# Editing a minibinder against a DUF4124 domain-containing protein

The target was a DUF4124 domain-containing protein from Gammaproteobacteria.

Target sequence: MKKQIVLLLSSLTVSSALFTTPLAYSHDRGHSREWSDNNSYDVRYDRENTNRDREDINHERDAAHREFDAMMRDVDEENREIDRWQSSQRYNHQAVAEEANRKRDALNRKRDRINRERDRMNRYYDEQNRALDRRN

Starting binder: MPPIPPIPRFIVRTLLAPNAEELAPGEPLDLPRLQRLKGPEARAARIAASFSPEQRQELLDDVRAD

The predicted pose of the binder on its target:
């Protein structure tokens, strides 16, 4: 039990990376604009910041996809568990079949929910990328 | 109070939507029942237990709006 709690805490560290990205970074750079109009450090630095922000968004989206993939693998295993449970029943075959169908229907609703939330996740990250595009 | 980061939000929202009322602020989480969930739902419950009451209210409002 205690060792599993430690492993779960390590999975939460992925989310805190988003807090370290932003504001102190932009303040120090505004004063060097006069330095070069066509190839200024400001222009190159803003492009490097946008590239890093885009890479962070993409890494986060990939991590979210991996979480949804894991959810779908769990659903596939739950379906196999329903099959094994049904096969293990010796009596009351119609009642067993009706219960198995209820379990499969619930599992299909879960699959649909996972897919809808993945679509919501993709829309969220699409909007993050559009916000970066507006900065250019 | 910082908002819930995106990935924990997606995990909890996806796996605990049927249990959304248990996330209400002011109500203690029923950890023994939540721990009997499947592995992913149990993990989602542990993630949700780390949320502040304000974060849990935010999530509940978000789920109810949909």
């Amino acid at each position: 039990m205690k060792k599993q709690i430690v492993l779960l805490l390590s999975s939460l560290t992925v989310s805190s990376a988003l807090f370290t990205t932003p504001l102190a970074y932009s303040h120090d750079r505004g004063h060097s604009r006069e330095w070069s109009d066509n190839n200024s450090y400001d222009v190159r630095y803003d492009r490097e910041n946008t590239n890093r922000d885009r890479e962070d968004i993409n890494h986060e989206r990939d991590a979210a996809h991996r979480e949804f993939d894991a959810m779908m693998r769990d659903v596939d295993e739950e379906n196999r568990e329903i099959d094994r449970w049904q096969s293990s029943q010796r009596y009351n075959h119609q009642a067993v079949a009706e219960e198995a169908n209820r379990k499969r229907d619930a599992l299909n609703r879960k699959r649909d929910r996972i897919n809808r939330e993945r679509d919501r996740m993709n829309r969220y990250y699409d909007e993050q990328n559009r916000a970066l595009d507006r900065r250019n | 109070m910082p908002p819930i980061p995106p990935i924990p939000r997606f995990i909890v929202r996806t796996l605990l939507a049927p249990n959304a009322e248990e996330l209400a602020p002011g109500e203690p989480l029923d950890l023994p029942r939540l721990q009997r969930l499947k592995g992913p739902e149990a993990r989602a419950a542990r993630i949700a237990a780390s949320f502040s009451p304000e974060q849990r209210q935010e999530l509940l409002d978000d789920v109810r709006a949909d």

All structures and binding effects here are model predictions, not experimental findings.

## Binder helices 2 and 4

The P32→D, L60→A variant was built from the starting design and was predicted to be the stronger binder. Neither position touched the target steadily, before or after. The binder shifted and lost contacts, including the salt bridge from its K38 to target E81, so the contacts did not explain the gain. Both edits were kept.

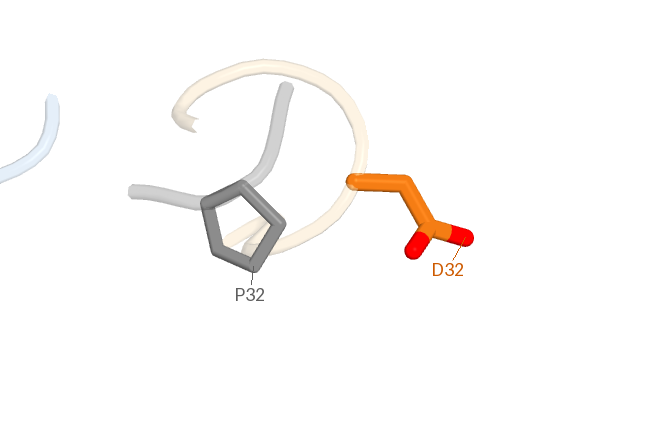
P32→D, with the old side chain gray and the new one orange; target residues, blue in close-ups, are too distant to appear here. Only one of the repeated predictions is pictured each time, with dashes for its possible hydrogen bonds; the text goes by what most predictions agree on, which may be fewer bonds.

## Binder helices 1 and 3

The model suggested that P18→W with P40→F left affinity lower than in the best design so far. In helix 1, tryptophan lay against target K110 and R113, where proline had only grazed R113. In helix 3, phenylalanine traded packing against target D74 for contact with M71 and a backbone hydrogen bond to D74. Binder L15 lost target M71, which may have offset these additions. The pair was dropped.

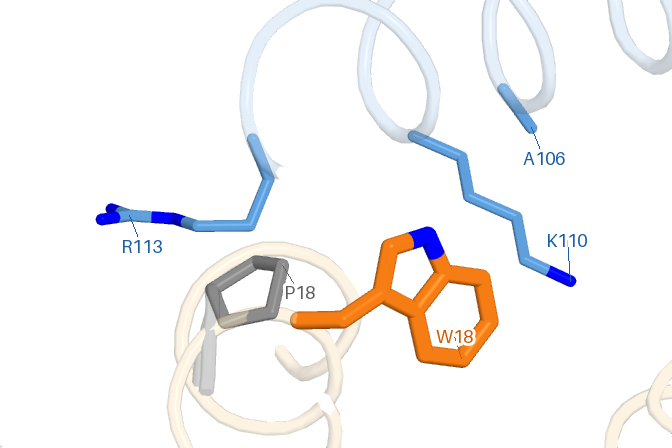
P18→W beside target A106, K110 and R113.

Applied to the best design so far, L16→H with A49→I was predicted to disfavor binding strongly. Binder L16 had rested against target I5, while A49 skimmed target L8, L9 and L12. The variant could not be placed reliably, so a polar histidine spoiling a hydrophobic contact, or an isoleucine crowding the leucines, remained conjecture.

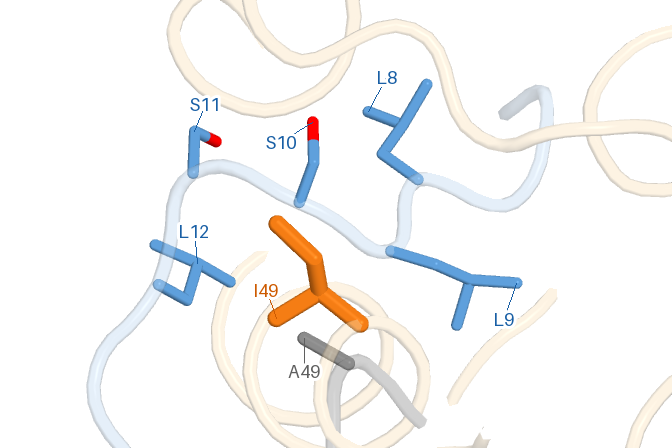
A49→I overlaid on the earlier pose, near target L8, L9 and L12.

Following I7→F and L15→F, the modelled complex showed greatly impaired binding. Both helix 1 rings kept the old contacts and reached further: F7 added target L12 and E67 to A63 and A64, and F15 added target K110 and I114 to M71. The contacts did not explain the loss, though the extra bulk may have seated the helix less well.

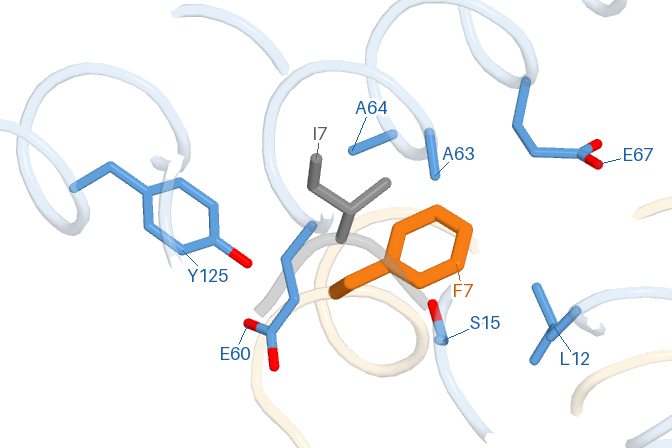
I7→F among target L12, A63, A64 and E67.

With T14→H and L16→Y introduced, predicted affinity fell sharply. Binder T14 had nestled among target F68, M71, I114 and E117, and binder L16 against target I5. No dependable arrangement emerged for the variant; either ring may have been too large for its site.

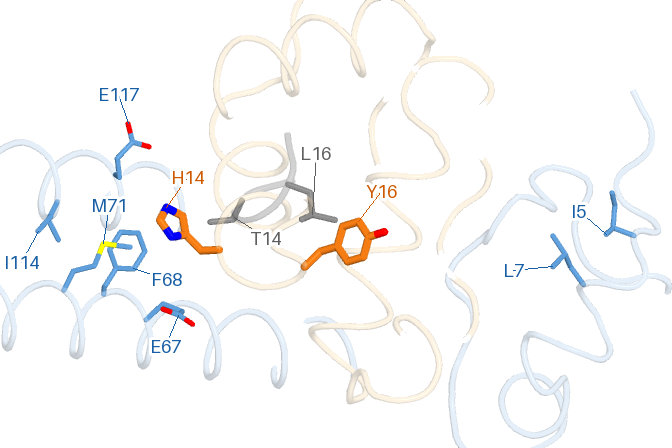
T14→H and L16→Y with target I5, F68, M71, I114 and E117.

The P8→V, L37→K variant, built from the best design so far, was computed to be much the weaker binder. Binder P8 had no lasting target contact, loop residue L37 only brushed target L8, and the new pose was uncertain. Losing a rigid proline or a hydrophobic leucine might have disturbed the binder's own fold.

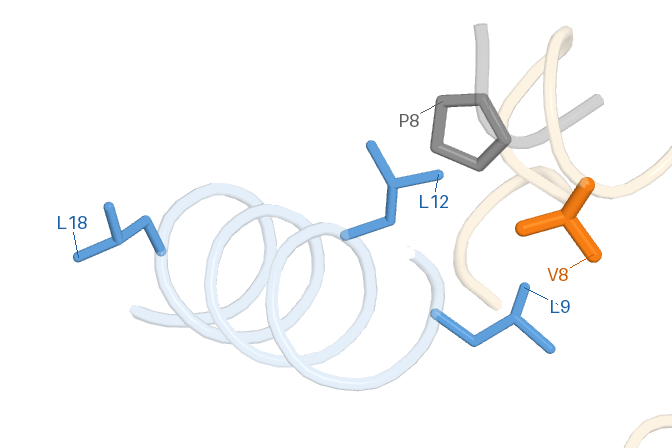
P8→V with target L9, L12 and L18.

The model suggested that P18→W with A42→G left affinity higher than before. Where proline had grazed target R113, tryptophan spread across M71, K110, R113 and I114 and hydrogen-bonded to the K110 backbone. An indole suits such a site, covering the hydrocarbon stems of lysine and arginine while offering a hydrogen bond donor. Binder position 42 stayed out of steady contact, but tryptophan had lost with a different partner edit, so it could not take sole credit. Both edits were carried forward.

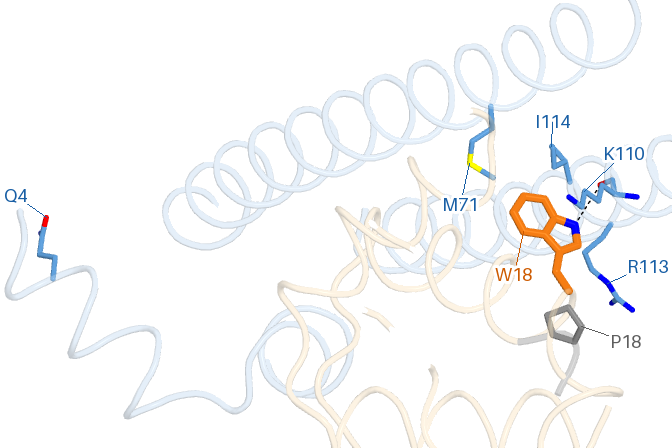
P18→W with target M71, K110, R113 and I114.

## Around target R120

Applied to the best design so far, F10→W with D66→T disfavored binding in the model. Tryptophan met the same target residues as phenylalanine: F68, R120, M121 and Y124. At the binder's C-terminus, threonine touched target R120 but lacked aspartate's salt bridge, a plausible source of the loss.

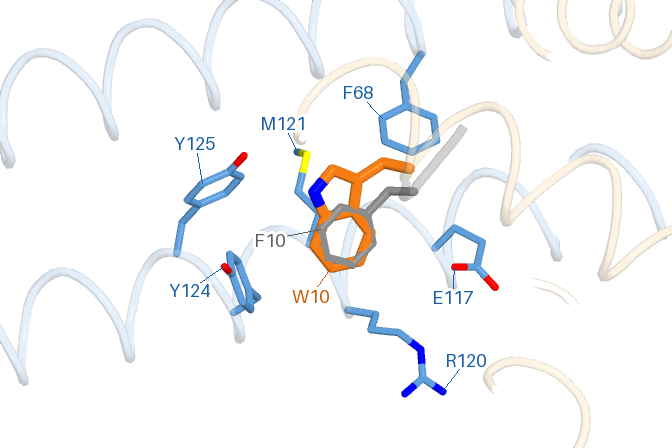
F10→W among target F68, R120, M121 and Y124.

Following I4→G and D66→Y, the complex showed severely impaired predicted binding. Tyrosine likewise replaced the salt bridge to target R120 with simple packing, and binder I7 slipped off target A64. Binder position 4 had no steady contact either way, although glycine may have loosened its loop.

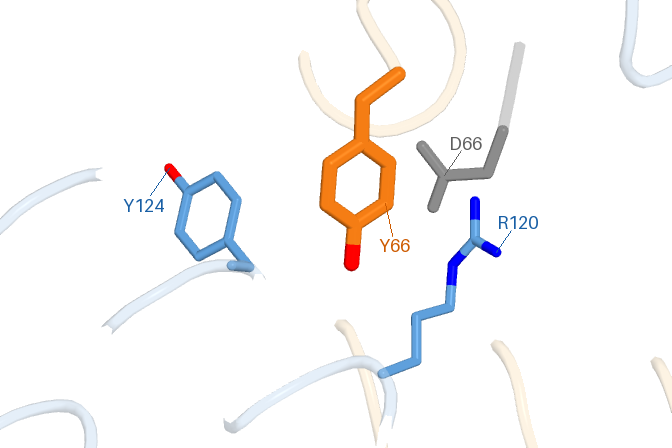
D66→Y beside target R120 and Y124.

## Along the target's charged helices

With I11→R and E41→W introduced, computed affinity dropped steeply. Binder I11 had lain against target E67, F68 and M71, and binder E41 had formed a salt bridge with target K110. The variant had no trustworthy pose, but putting charge on a largely hydrophobic patch and removing an ion pair could each have hurt.

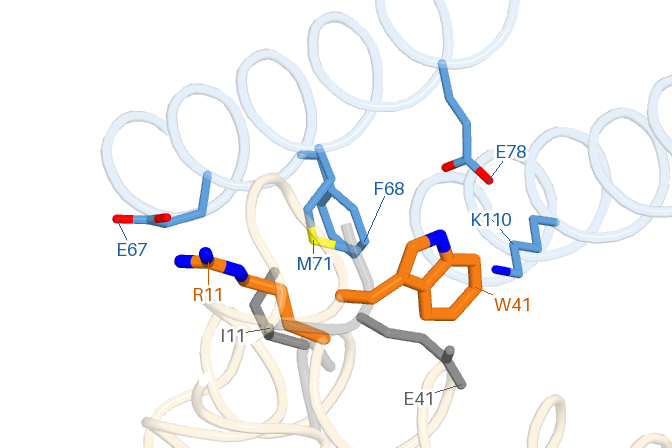
I11→R and E41→W overlaid on the earlier pose, with target E67, F68, M71 and K110.

The I7→Y, R13→K variant, made from the best design so far, was predicted to bind far more weakly. Tyrosine reached only the same target alanines, A63 and A64. Lysine still touched target E117 but lost arginine's salt bridge to it, while staying near the positive target R120. It may have kept the repulsion with less of the attraction.

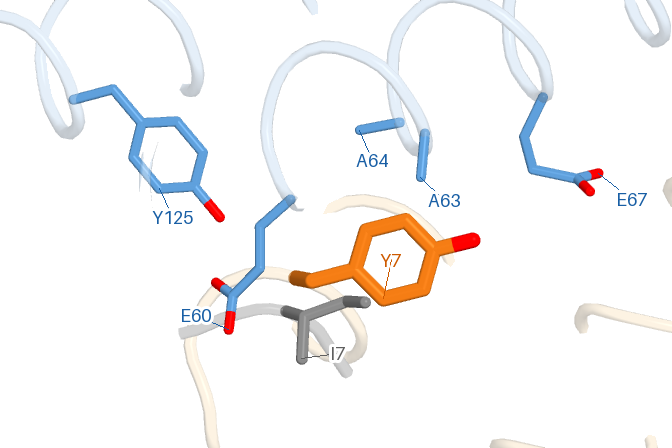
I7→Y near target E60, A63, A64 and E67.

The model suggested that R13→T with A17→Q left affinity far lower. Glutamine touched target R113, as alanine had. Threonine retained contact with target E117 but no longer reached R120 and could form no salt bridge, again suggesting that the ion pair mattered.

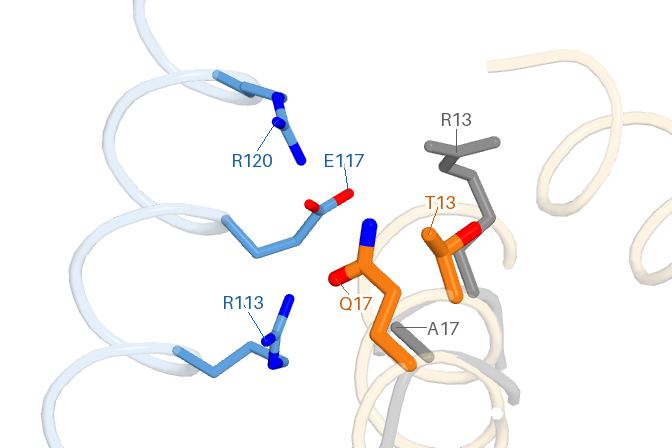
R13→T and A17→Q with target R113, E117 and R120.

Applied to the best design so far, R13→N with P40→Y was expected to disfavor binding heavily. Asparagine hardly reached target E117, and tyrosine kept only M71 of proline's target partners M71, D74 and V75. The binder also adopted a different pose, so the missing salt bridge was only one possible cause.

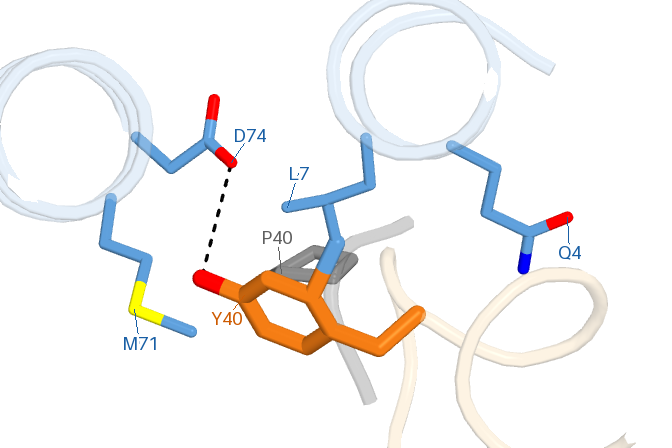
P40→Y near target M71 and D74.

## Binder helices 3 and 4

Following P40→F and R64→L, the modelled complex showed improved binding. Phenylalanine kept target M71, gave up V75 and met D74 through a backbone hydrogen bond. Binder R64 had made no steady contact, whereas leucine lay along K3, Q4 and I5 of the target's N-terminal loop, plausibly burying nonpolar surface. As the pose shifted, binder E21 gained salt bridges to target R113 and R116. Neither edit was tested alone, and both were kept.

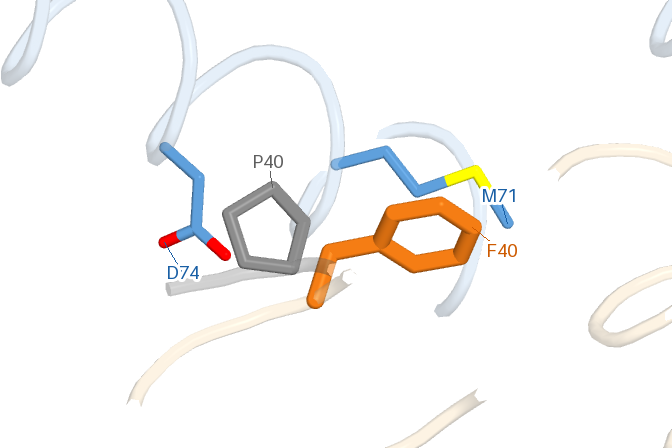
P40→F beside target M71 and D74.

With P53→V and R56→D introduced, predicted affinity fell a long way. In helix 4, P53 had no steady target contact, while R56 leaned on target L7. The variant's placement was unreliable, but a short, acidic aspartate would probably replace arginine's long stem poorly beside a leucine.

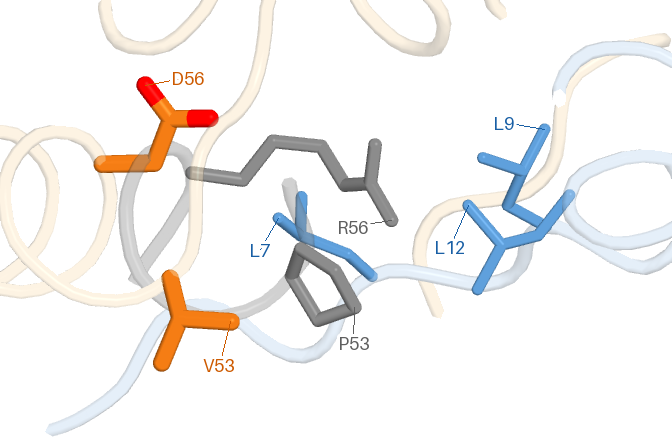
P53→V and R56→D overlaid on the earlier pose, with target L7, L9 and L12.

## The start of binder helix 1

The P6→L, P8→E variant was built from the best design so far and was modelled as a much weaker binder. Leucine touched target Y124 as proline had, and binder position 8 still lacked a steady partner. Binder W18 lost target R113, but otherwise the contacts explained little; the prolines may have helped shape the start of the helix.

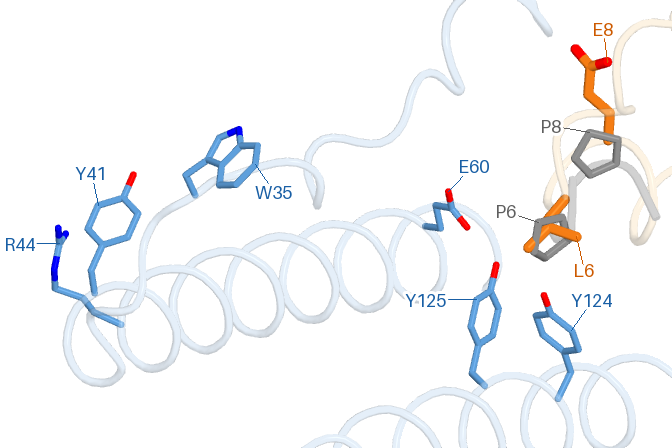
P6→L and P8→E with target residues including E60, Y124 and Y125.

## What this target wants from a binder

The best design overall carried P18→W, P32→D, P40→F, A42→G, L60→A and R64→L. It was predicted to bind far better than the start, with a confidently modelled interface.

Final binder: MPPIPPIPRFIVRTLLAWNAEELAPGEPLDLDRLQRLKGFEGRAARIAASFSPEQRQELADDVLAD

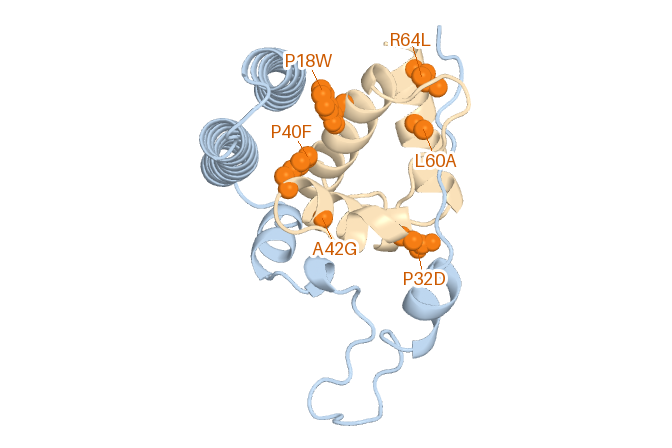
The final complex, target pale blue and binder pale orange, with side chains that differ from the start as orange spheres.

The predictions favored a closely fitted helix 1: I7 against target A63 and A64, F10 among target F68, M121, Y124 and Y125, I11 beside target E67, a small T14 against target M71 and I114, and a broad W18 across target R109, K110 and R113. From helix 3, F40 met target M71. Complementary charges surrounded this core, pairing binder R13, E21, E41 and D66 with target E117, R113, K110 and R120, respectively. The target's N-terminal loop drew mostly nonpolar partners, including binder L29, L31 and L64, with backbone hydrogen bonds from the first two.

The predictions disfavored variants that put rings at binder positions 7 or 14 to 16, placed a charge at 11, shortened R56, replaced R13 or D66, or removed the prolines at 6 and 8. Because edits came in pairs, these preferences remained inferences, and context mattered: W18 and F40 lost when introduced together, yet both belonged to the design the predictions favored most.